# Interface substitutions in a minibinder against a VapC toxin

The target was a VapC family toxin from a type II toxin-antitoxin system of Methanomicrobiales. Its site was a largely helical surface, where leucine, isoleucine and methionine side chains lay among lysines and glutamates.

Target sequence: MVVLDTSFLIDLIKKDKRAMVKLLALEEDNEMICTTIVNVLELFKGAYRSSQTDKNKRLVEEIISSLILLQIEPGVLDTFGKLSSELLTYGNRIGDFDELIAAICISNNQSIVTRDSHFTRLPGLDVQSY

Starting binder, with 80 residues and three helices: DEDEEASSFFELLRYILRARALLRRVRQGASEEGYEILVRFFMEWFEQDDPDDAEADEAFFRRFLALAQRLLAEAEEEQQ

Co-folded model of the target and the binder:
Amino acid sequence: MVVLDTSFLIDLIKKDKRAMVKLLALEEDNEMICTTIVNVLELFKGAYRSSQTDKNKRLVEEIISSLILLQIEPGVLDTFGKLSSELLTYGNRIGDFDELIAAICISNNQSIVTRDSHFTRLPGLDVQSY
Amino acid sequence: DEDEEASSFFELLRYILRARALLRRVRQGASEEGYEILVRFFMEWFEQDDPDDAEADEAFFRRFLALAQRLLAEAEEEQQ
Repeated sequence: MVVLDTSFLIDLIKKDKRAMVKLLALEEDNEMICTTIVNVLELFKGAYRSSQTDKNKRLVEEIISSLILLQIEPGVLDTFGKLSSELLTYGNRIGDFDELIAAICISNNQSIVTRDSHFTRLPGLDVQSY
Repeated sequence: DEDEEASSFFELLRYILRARALLRRVRQGASEEGYEILVRFFMEWFEQDDPDDAEADEAFFRRFLALAQRLLAEAEEEQQ
């Protein structure tokens, strides 16, 4: 199972050829696709930035129903705290949302599909680029 | 209109994910040749359109869905 980051979902919307090829490759490998509750929060922020908020919220809900959704389980809390503290110590912070996404992936032993190279600096996270 | 552009982006993502689910069903339930046809049709979607053309995306998805349903129906008939 692989986690689709918000950057990948956006690249699909932009019809990025590399994102499309990656999506087909995941299907060919019989990979289950998921995302995190934090990525959903990012999509909901997008929905509320438009005057068609109710329509866009329903569309986000349909998108979520097409994916397995990883929650913030208790194991994520400790993983996030350790990761964030370690990154702060070494001056490598990537931001709270991305650190929380990474903690969810690490806690669930899942790789992440993303365009954002700063994820590659995180210990214990497998990153699939495209 | 920026609101229409934002709405069309979310609609396109919904269509893409539904199309992937159809690709999976055809791969599992129809011929390998049928799957390859549907994959080629999906790739054409990403090659031709400006993401701001929501009507074109909706029309493309409807044709994609119809093709997928036909491929699945033909496979069922051949199994009888």

The binder's first helix supplied most of the starting interface, while its second lay against target Lys15, Met20 and Leu24. All structures and changes in binding were computed rather than measured. Each mutant carried substitutions in the binder and was compared with its parent, the best binder so far, here called the working design.

## 1. Ser7Gln/Ile16Leu/Arg27Lys

In the first helix, Ser7 hydrogen-bonded to target Lys55, Ile16 touched target Leu12, and Arg27 bonded to target Asn30 and the backbone of Glu27 and Glu28. The mutant was flagged as probably binding far more loosely than the starting design. It could not be placed reliably on the target, and no single substitution could be blamed.

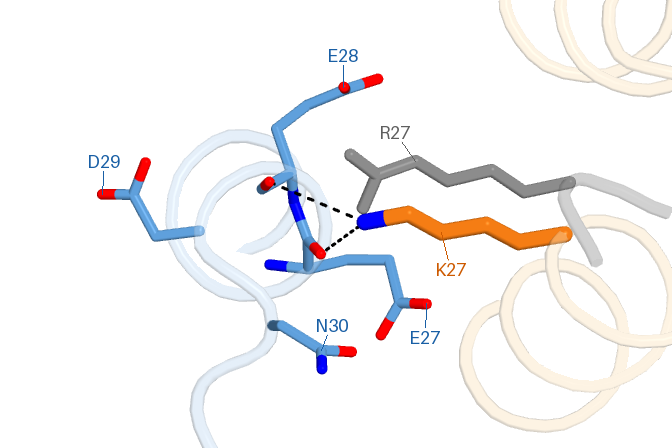
Arg27Lys, with the old side chain in gray, the new in orange, and target Glu27, Glu28 and Asn30 in blue. The close-ups each come from a single predicted structure, whose polar contacts are dashed; the discussion ignores those that don't recur across predictions.

## 2. Glu11Ala/Leu13Met/Asp49Leu

Binder Glu11 formed a salt bridge with target Lys55, its helical neighbor Leu13 nestled among target Leu9, Ile13 and Ile63, and loop residue Asp49 had no lasting contact. In sum, the prediction was a large setback, with no dependable binding geometry. Removing the charge pair or disturbing the hydrophobic fit may have contributed.

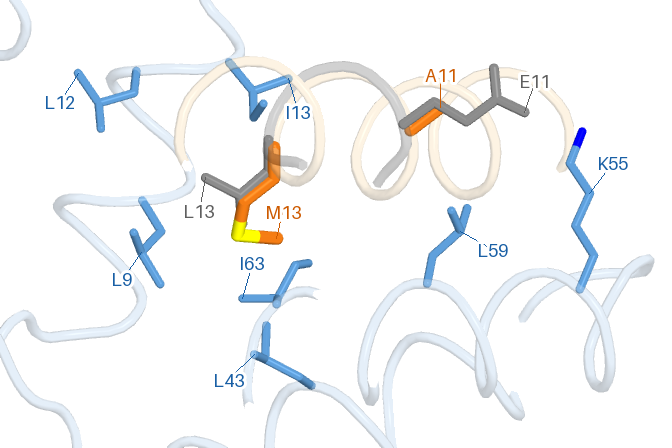
Leu13Met and Glu11Ala with target Leu9, Ile13, Lys55 and Ile63.

## 3. Leu12Trp

Binder Leu12, in the first helix, rested against target Ile13 and Lys15. In the presence of tryptophan, modelled binding appeared greatly diminished. The arrangement of the complex became uncertain, possibly because a broad, rigid ring could not fit where leucine had.

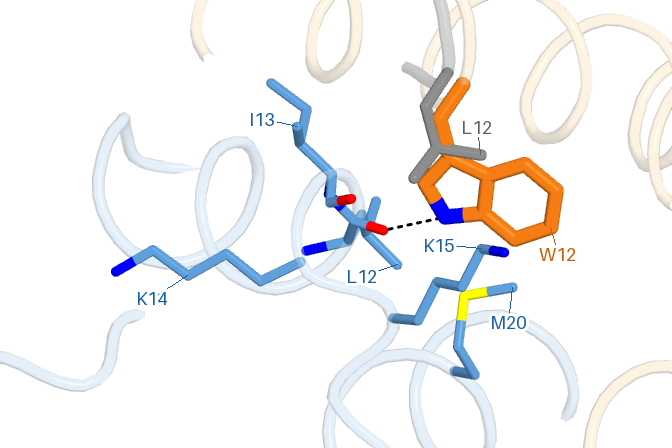
Leu12Trp beside target Ile13, Lys14 and Lys15.

## 4. Glu11Asp/Phe42Tyr

Glu11 reached target Lys55 and Leu59, while Phe42 in the second helix covered target Met20 and Leu24. This pair was predicted to bind much like the working design and was not retained. The shorter Asp11 lost the salt bridge, whereas Tyr42 preserved the ring's packing and bonded to the backbone of target Met20. Either the bridge was dispensable or the new contacts offset it.

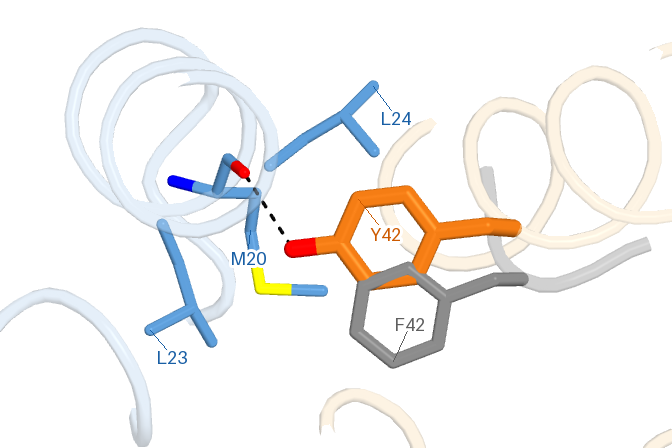
Phe42Tyr with target Met20, Leu23 and Leu24.

## 5. Phe9Gly

Phe9, in the first helix, leaned on target Ile13. Glycine was expected to make the binder far more potent at binding, and this mutant became the working design. Gly9 only grazed that isoleucine, while binder Ser7 gained a hydrogen bond to target Asn56. Glycine usually destabilizes helices, so the gain suggested that the ring had kept the helix from seating well.

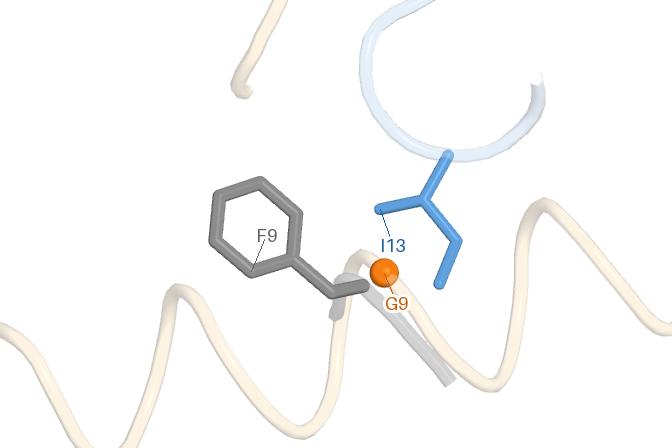
Phe9Gly beside target Ile13.

## 6. Arg27Lys/Tyr35Glu

Arg27 now formed a salt bridge with target Glu27 and bonded to Asn30, while Tyr35 in the second helix skirted target Leu24, Glu27 and Glu28. The prediction flagged this mutant as probably much looser, and gave it no reliable placement. An acid at position 35 might have repelled the target's glutamates, although this pair alone could not separate the substitutions.

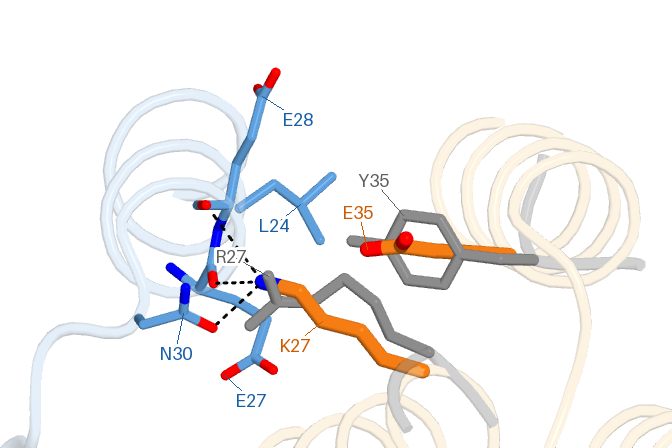
Arg27Lys and Tyr35Glu with target Leu24, Glu27, Glu28 and Asn30.

## 7. Glu4His

Glu4, early in the first helix, made only glancing contact with target Gln52. Overall, the computed change was neutral, and it was not kept. His4 found no stable partner, as might be expected at the margin of an interface.

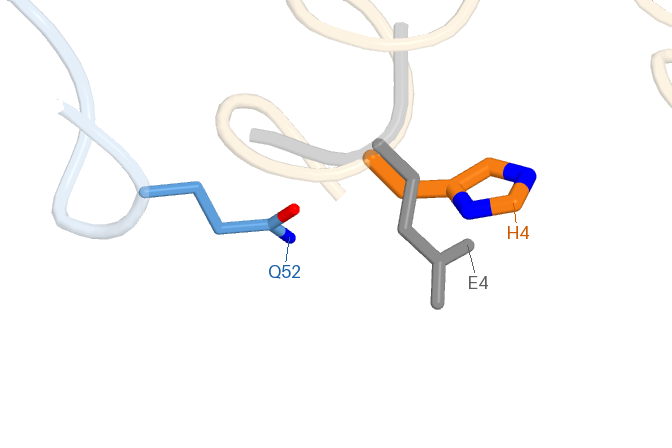
Glu4His with target Gln52.

## 8. Arg27Lys

Arg27, the partner of target Glu27 and Asn30, was next replaced alone. With lysine present, predicted binding appeared unaffected, and arginine stayed. Lys27 lost the salt bridge but bonded to target Asn30 and the Glu28 backbone. This tolerance implicated Tyr35Glu, alone or in combination, in the sixth mutant's decline.

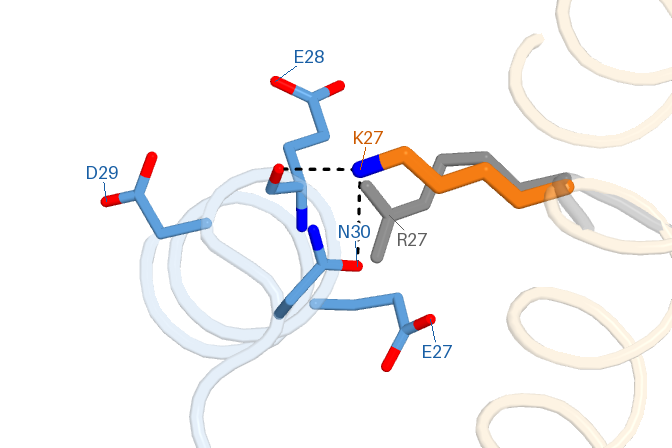
Arg27Lys with target Glu27, Glu28, Asp29 and Asn30.

## 9. Ile16Val/Tyr35His/Phe46Tyr

Ile16 touched target Leu12 and Met20, Tyr35 lay near target Glu27, and Phe46 in the second helix met target Met20. This combination was modelled to bind about as tightly as the working design and was set aside. His35 bonded to target Glu27, and Tyr46 to the backbone of target Leu12 and Asp16. Losses may have balanced these gains: Val16 no longer reached target Leu12, and binder Arg20 and Arg24 gave up their salt bridges to target Glu27.

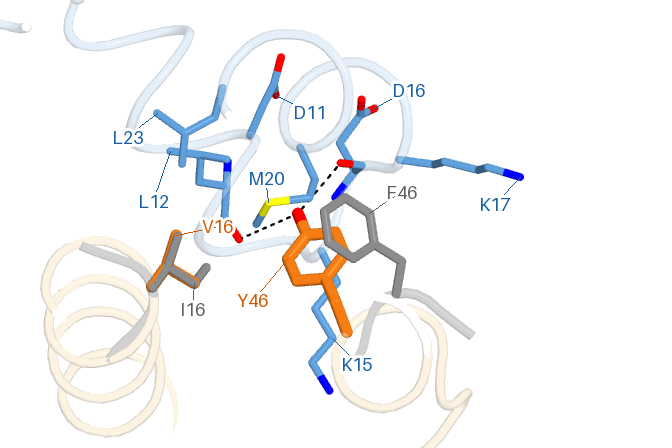
Phe46Tyr and Ile16Val with target Leu12, Lys15, Asp16 and Met20.

## 10. Gly9Ala/Glu11Ala/Trp45Arg

Gly9 lay close to target Ile13, Glu11 paired with target Lys55, and Trp45 in the second helix brushed target Lys15. The substitutions were predicted to render binding far weaker, and no well-defined complex emerged. Glu11Ala had now appeared in two poor mutants, but crowding by Ala9 or repulsion between Arg45 and target Lys15 was also plausible.

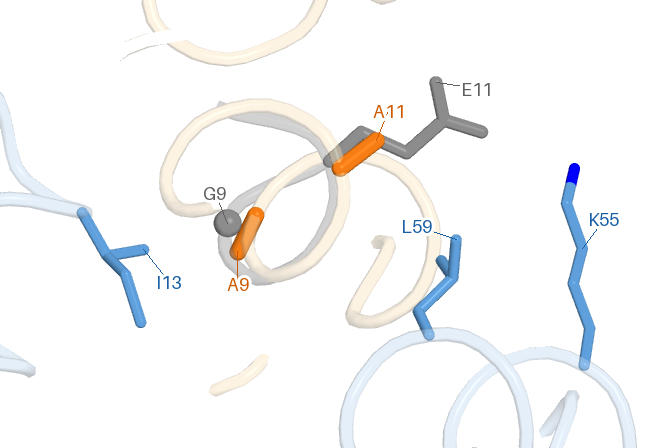
Glu11Ala and Gly9Ala with target Ile13, Lys55 and Leu59.

## 11. Leu12Tyr/Leu13Thr/Arg24Ile

Along the first helix, binder Leu12 and Leu13 both contacted target Ile13, and Arg24 engaged target Glu27 and the Glu31 backbone. This mutant registered as probably far looser in the prediction, with its position unresolved. It combined another ring at position 12, a smaller polar residue in a hydrophobic patch and a lost positive charge, any of which could have mattered.

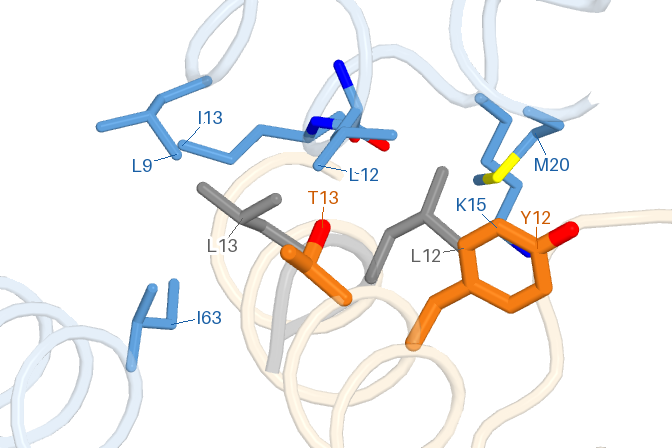
Leu13Thr and Leu12Tyr with target Leu9, Ile13, Lys15 and Ile63.

## 12. Glu11Ala/Arg20Lys/Leu23Asn

Glu11 paired with target Lys55. Farther along the helix, Arg20 bridged to target Glu27 and lay across Leu23 and Ile33, while the binder's own Leu23 skimmed target Leu24 and Glu27. The net result was a large predicted setback. Without a trustworthy structure the cause remained open, although the recurrence of Glu11Ala added to the suspicion against it.

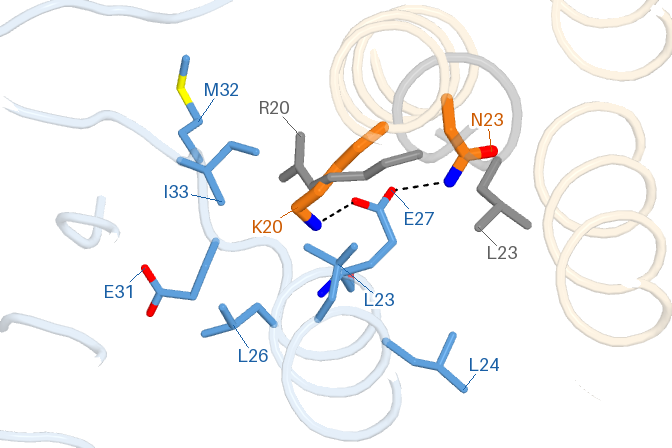
Arg20Lys and Leu23Asn with target Leu23, Leu24, Glu27 and Ile33.

## 13. Arg20Tyr/Tyr35His

Arg20 spanned target Leu23, Glu27, Glu31 and Ile33, whereas Tyr35 scarcely reached the target. With both substitutions present, computed binding appeared greatly enhanced, and both were carried forward. Tyr20 lay against target Leu23, Leu26, Glu27 and Ile33 and bonded to the backbone of Leu26, Glu27 and Glu31. His35 bonded to target Glu27, and binder Arg24 exchanged that glutamate for target Asn30 and Met32. Tyrosine plausibly suited a hydrophobic patch edged by backbone polar groups, but neither substitution was tested alone.

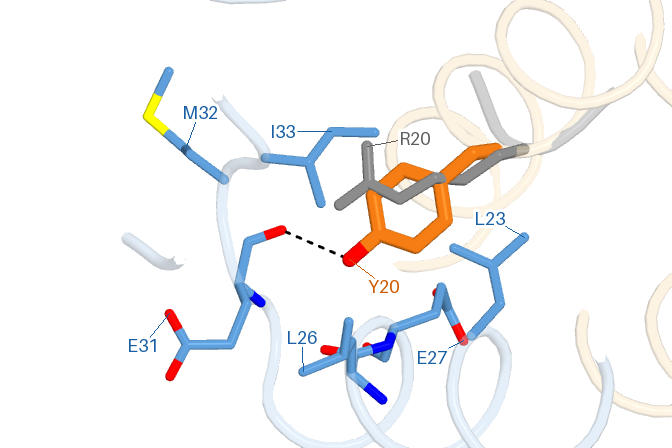
Arg20Tyr among target Leu23, Leu26, Glu27, Glu31 and Ile33.

## 14. Asp57Tyr

Asp57, in the third helix, formed a salt bridge with target Lys15. This mutant's predicted affinity roughly matched the working design's, and it was not adopted. Tyr57 made no persistent contact, but the backbone of binder Phe46 and Gln48 took up bonds to the lysine, perhaps compensating.

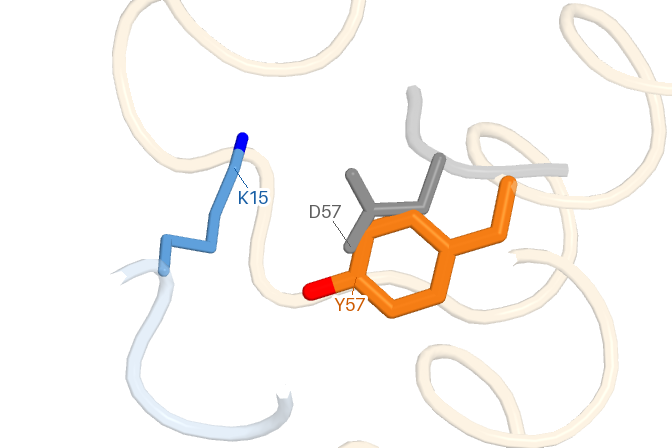
Asp57Tyr with target Lys15.

## 15. Leu13Lys/Arg14Asn

In the first helix, Leu13 sat among target Leu9, Leu12, Ile13 and Ile63, and Arg14 paired with target Glu62. The substitutions were expected to leave the binder far less potent at binding. It shifted on the target, both new side chains made only faint contact, and hydrogen bonds to target Ser51 and Asn56 disappeared. The cost of burying lysine probably compounded the loss of the salt bridge.

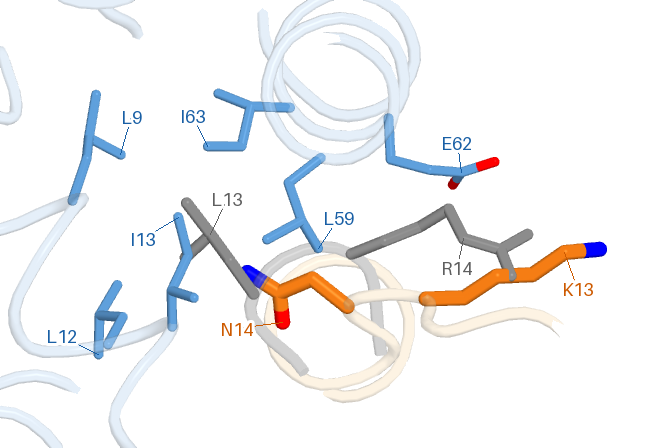
Arg14Asn and Leu13Lys with target Ile13, Leu59, Glu62 and Ile63.

## 16. Phe10Tyr/Leu12Arg/Leu23Val

Phe10, in the first helix, was surrounded by target Ala47, Asn56, Leu59, Val60 and Ile63. Binder Leu12 touched target Ile13 and Lys15, and binder Leu23 met target Glu27. The prediction marked the mutant as probably indistinguishable from the working design, which stood. Packing persisted at all three positions, with new backbone bonds from Tyr10 to target Leu43 and Ala47 and from Arg12 to target Ile13. These may have been offset at target Lys15, which lay near the like-charged Arg12 and lost its bridge to binder Asp57.

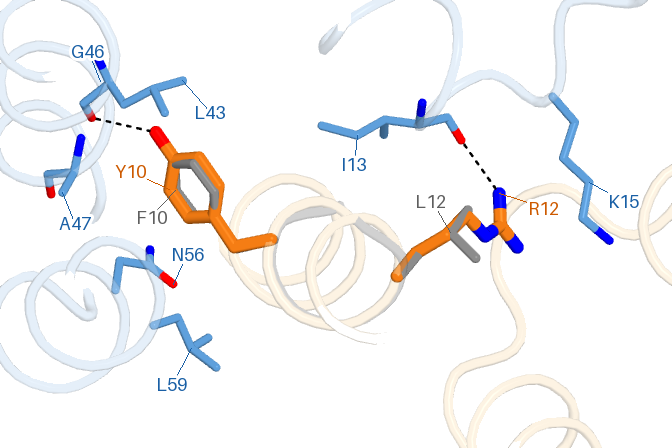
Phe10Tyr and Leu12Arg with target Ile13, Lys15, Leu43 and Ala47.

## 17. Glu2Trp/Leu12Arg/Phe46Tyr

Glu2, in the amino-terminal loop, had no regular partner. Binder Leu12 touched target Ile13 and Lys15, and Phe46 covered target Leu12, Lys15 and Met20. Taken together, the substitutions were a predicted improvement and entered the working design. Trp2 settled against target Thr6, Ile10, Ile13, Leu43 and Gly46, although binder Asp3 released target Ser51. Arg12 and Tyr46 bonded to the backbone of target Ile13 and Asp16, respectively. Both had appeared in neutral mutants, making tryptophan's added hydrophobic contact an attractive but unproven explanation.

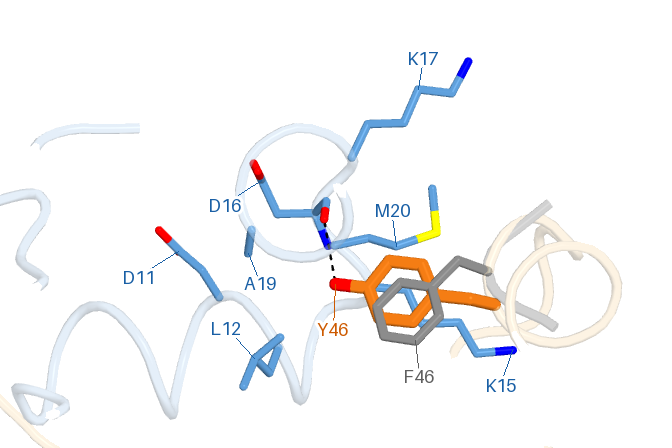
Phe46Tyr with target Lys15, Asp16 and Met20.

## 18. Ala21Glu/Ala73Arg

Neither Ala21 in the first helix nor Ala73 in the third consistently touched the target. In the presence of the charged replacements, modelled binding appeared unchanged, and they were not kept. Glu21 just reached target Ile33 and Arg73 remained unengaged, suggesting that both positions were peripheral.

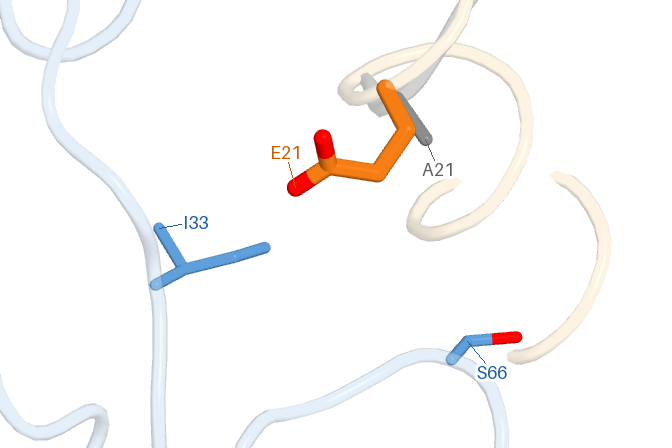
Ala21Glu with target Ile33 and Ser66.

## The resulting design and the target's preferences

The best design overall was the seventeenth mutant, which carried Glu2Trp/Phe9Gly/Leu12Arg/Arg20Tyr/Tyr35His/Phe46Tyr. It was predicted to bind far better than the starting binder, with a confidently modelled interface.

Final sequence: DWDEEASSGFERLRYILRAYALLRRVRQGASEEGHEILVRFFMEWYEQDDPDDAEADEAFFRRFLALAQRLLAEAEEEQQ

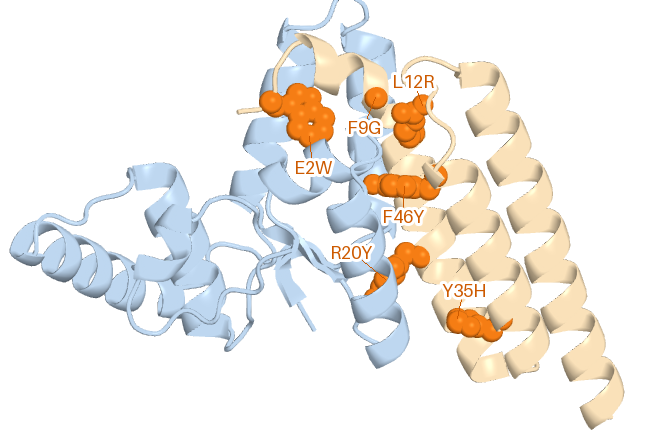
The final complex, with the target in pale blue, the binder in pale orange and the side chains that differ from the start as orange spheres.

The predictions favored a first helix with a hydrophobic face. An aromatic residue at position 10 lay against target Leu59, Val60 and Ile63, followed by aliphatic residues at binder positions 13, 16 and 17, while Arg14 paired with target Glu62. Glycine was preferred to phenylalanine at position 9, the only gain traced to a single substitution. In the second helix, an aromatic residue at 42 and methionine at 43 covered target Met20 and Leu24.

Around this core, the favored side chains combined packing with hydrogen bonding or reached unused hydrophobic surface. Tyr20 and His35 succeeded together around target Glu27, supported by binder Arg24 and a basic residue at 27. Trp2, Arg12 and Tyr46 likewise succeeded as a group. The salt bridges of binder Arg27 and Asp57 could each be lost at little predicted cost.

The clearest thing to avoid was tryptophan at position 12, and perhaps any aromatic ring there. On the weaker evidence of combined substitutions, the predictions also disfavored a polar or charged residue at 13, alanine at 11, and an acid at 35 facing the target's glutamates.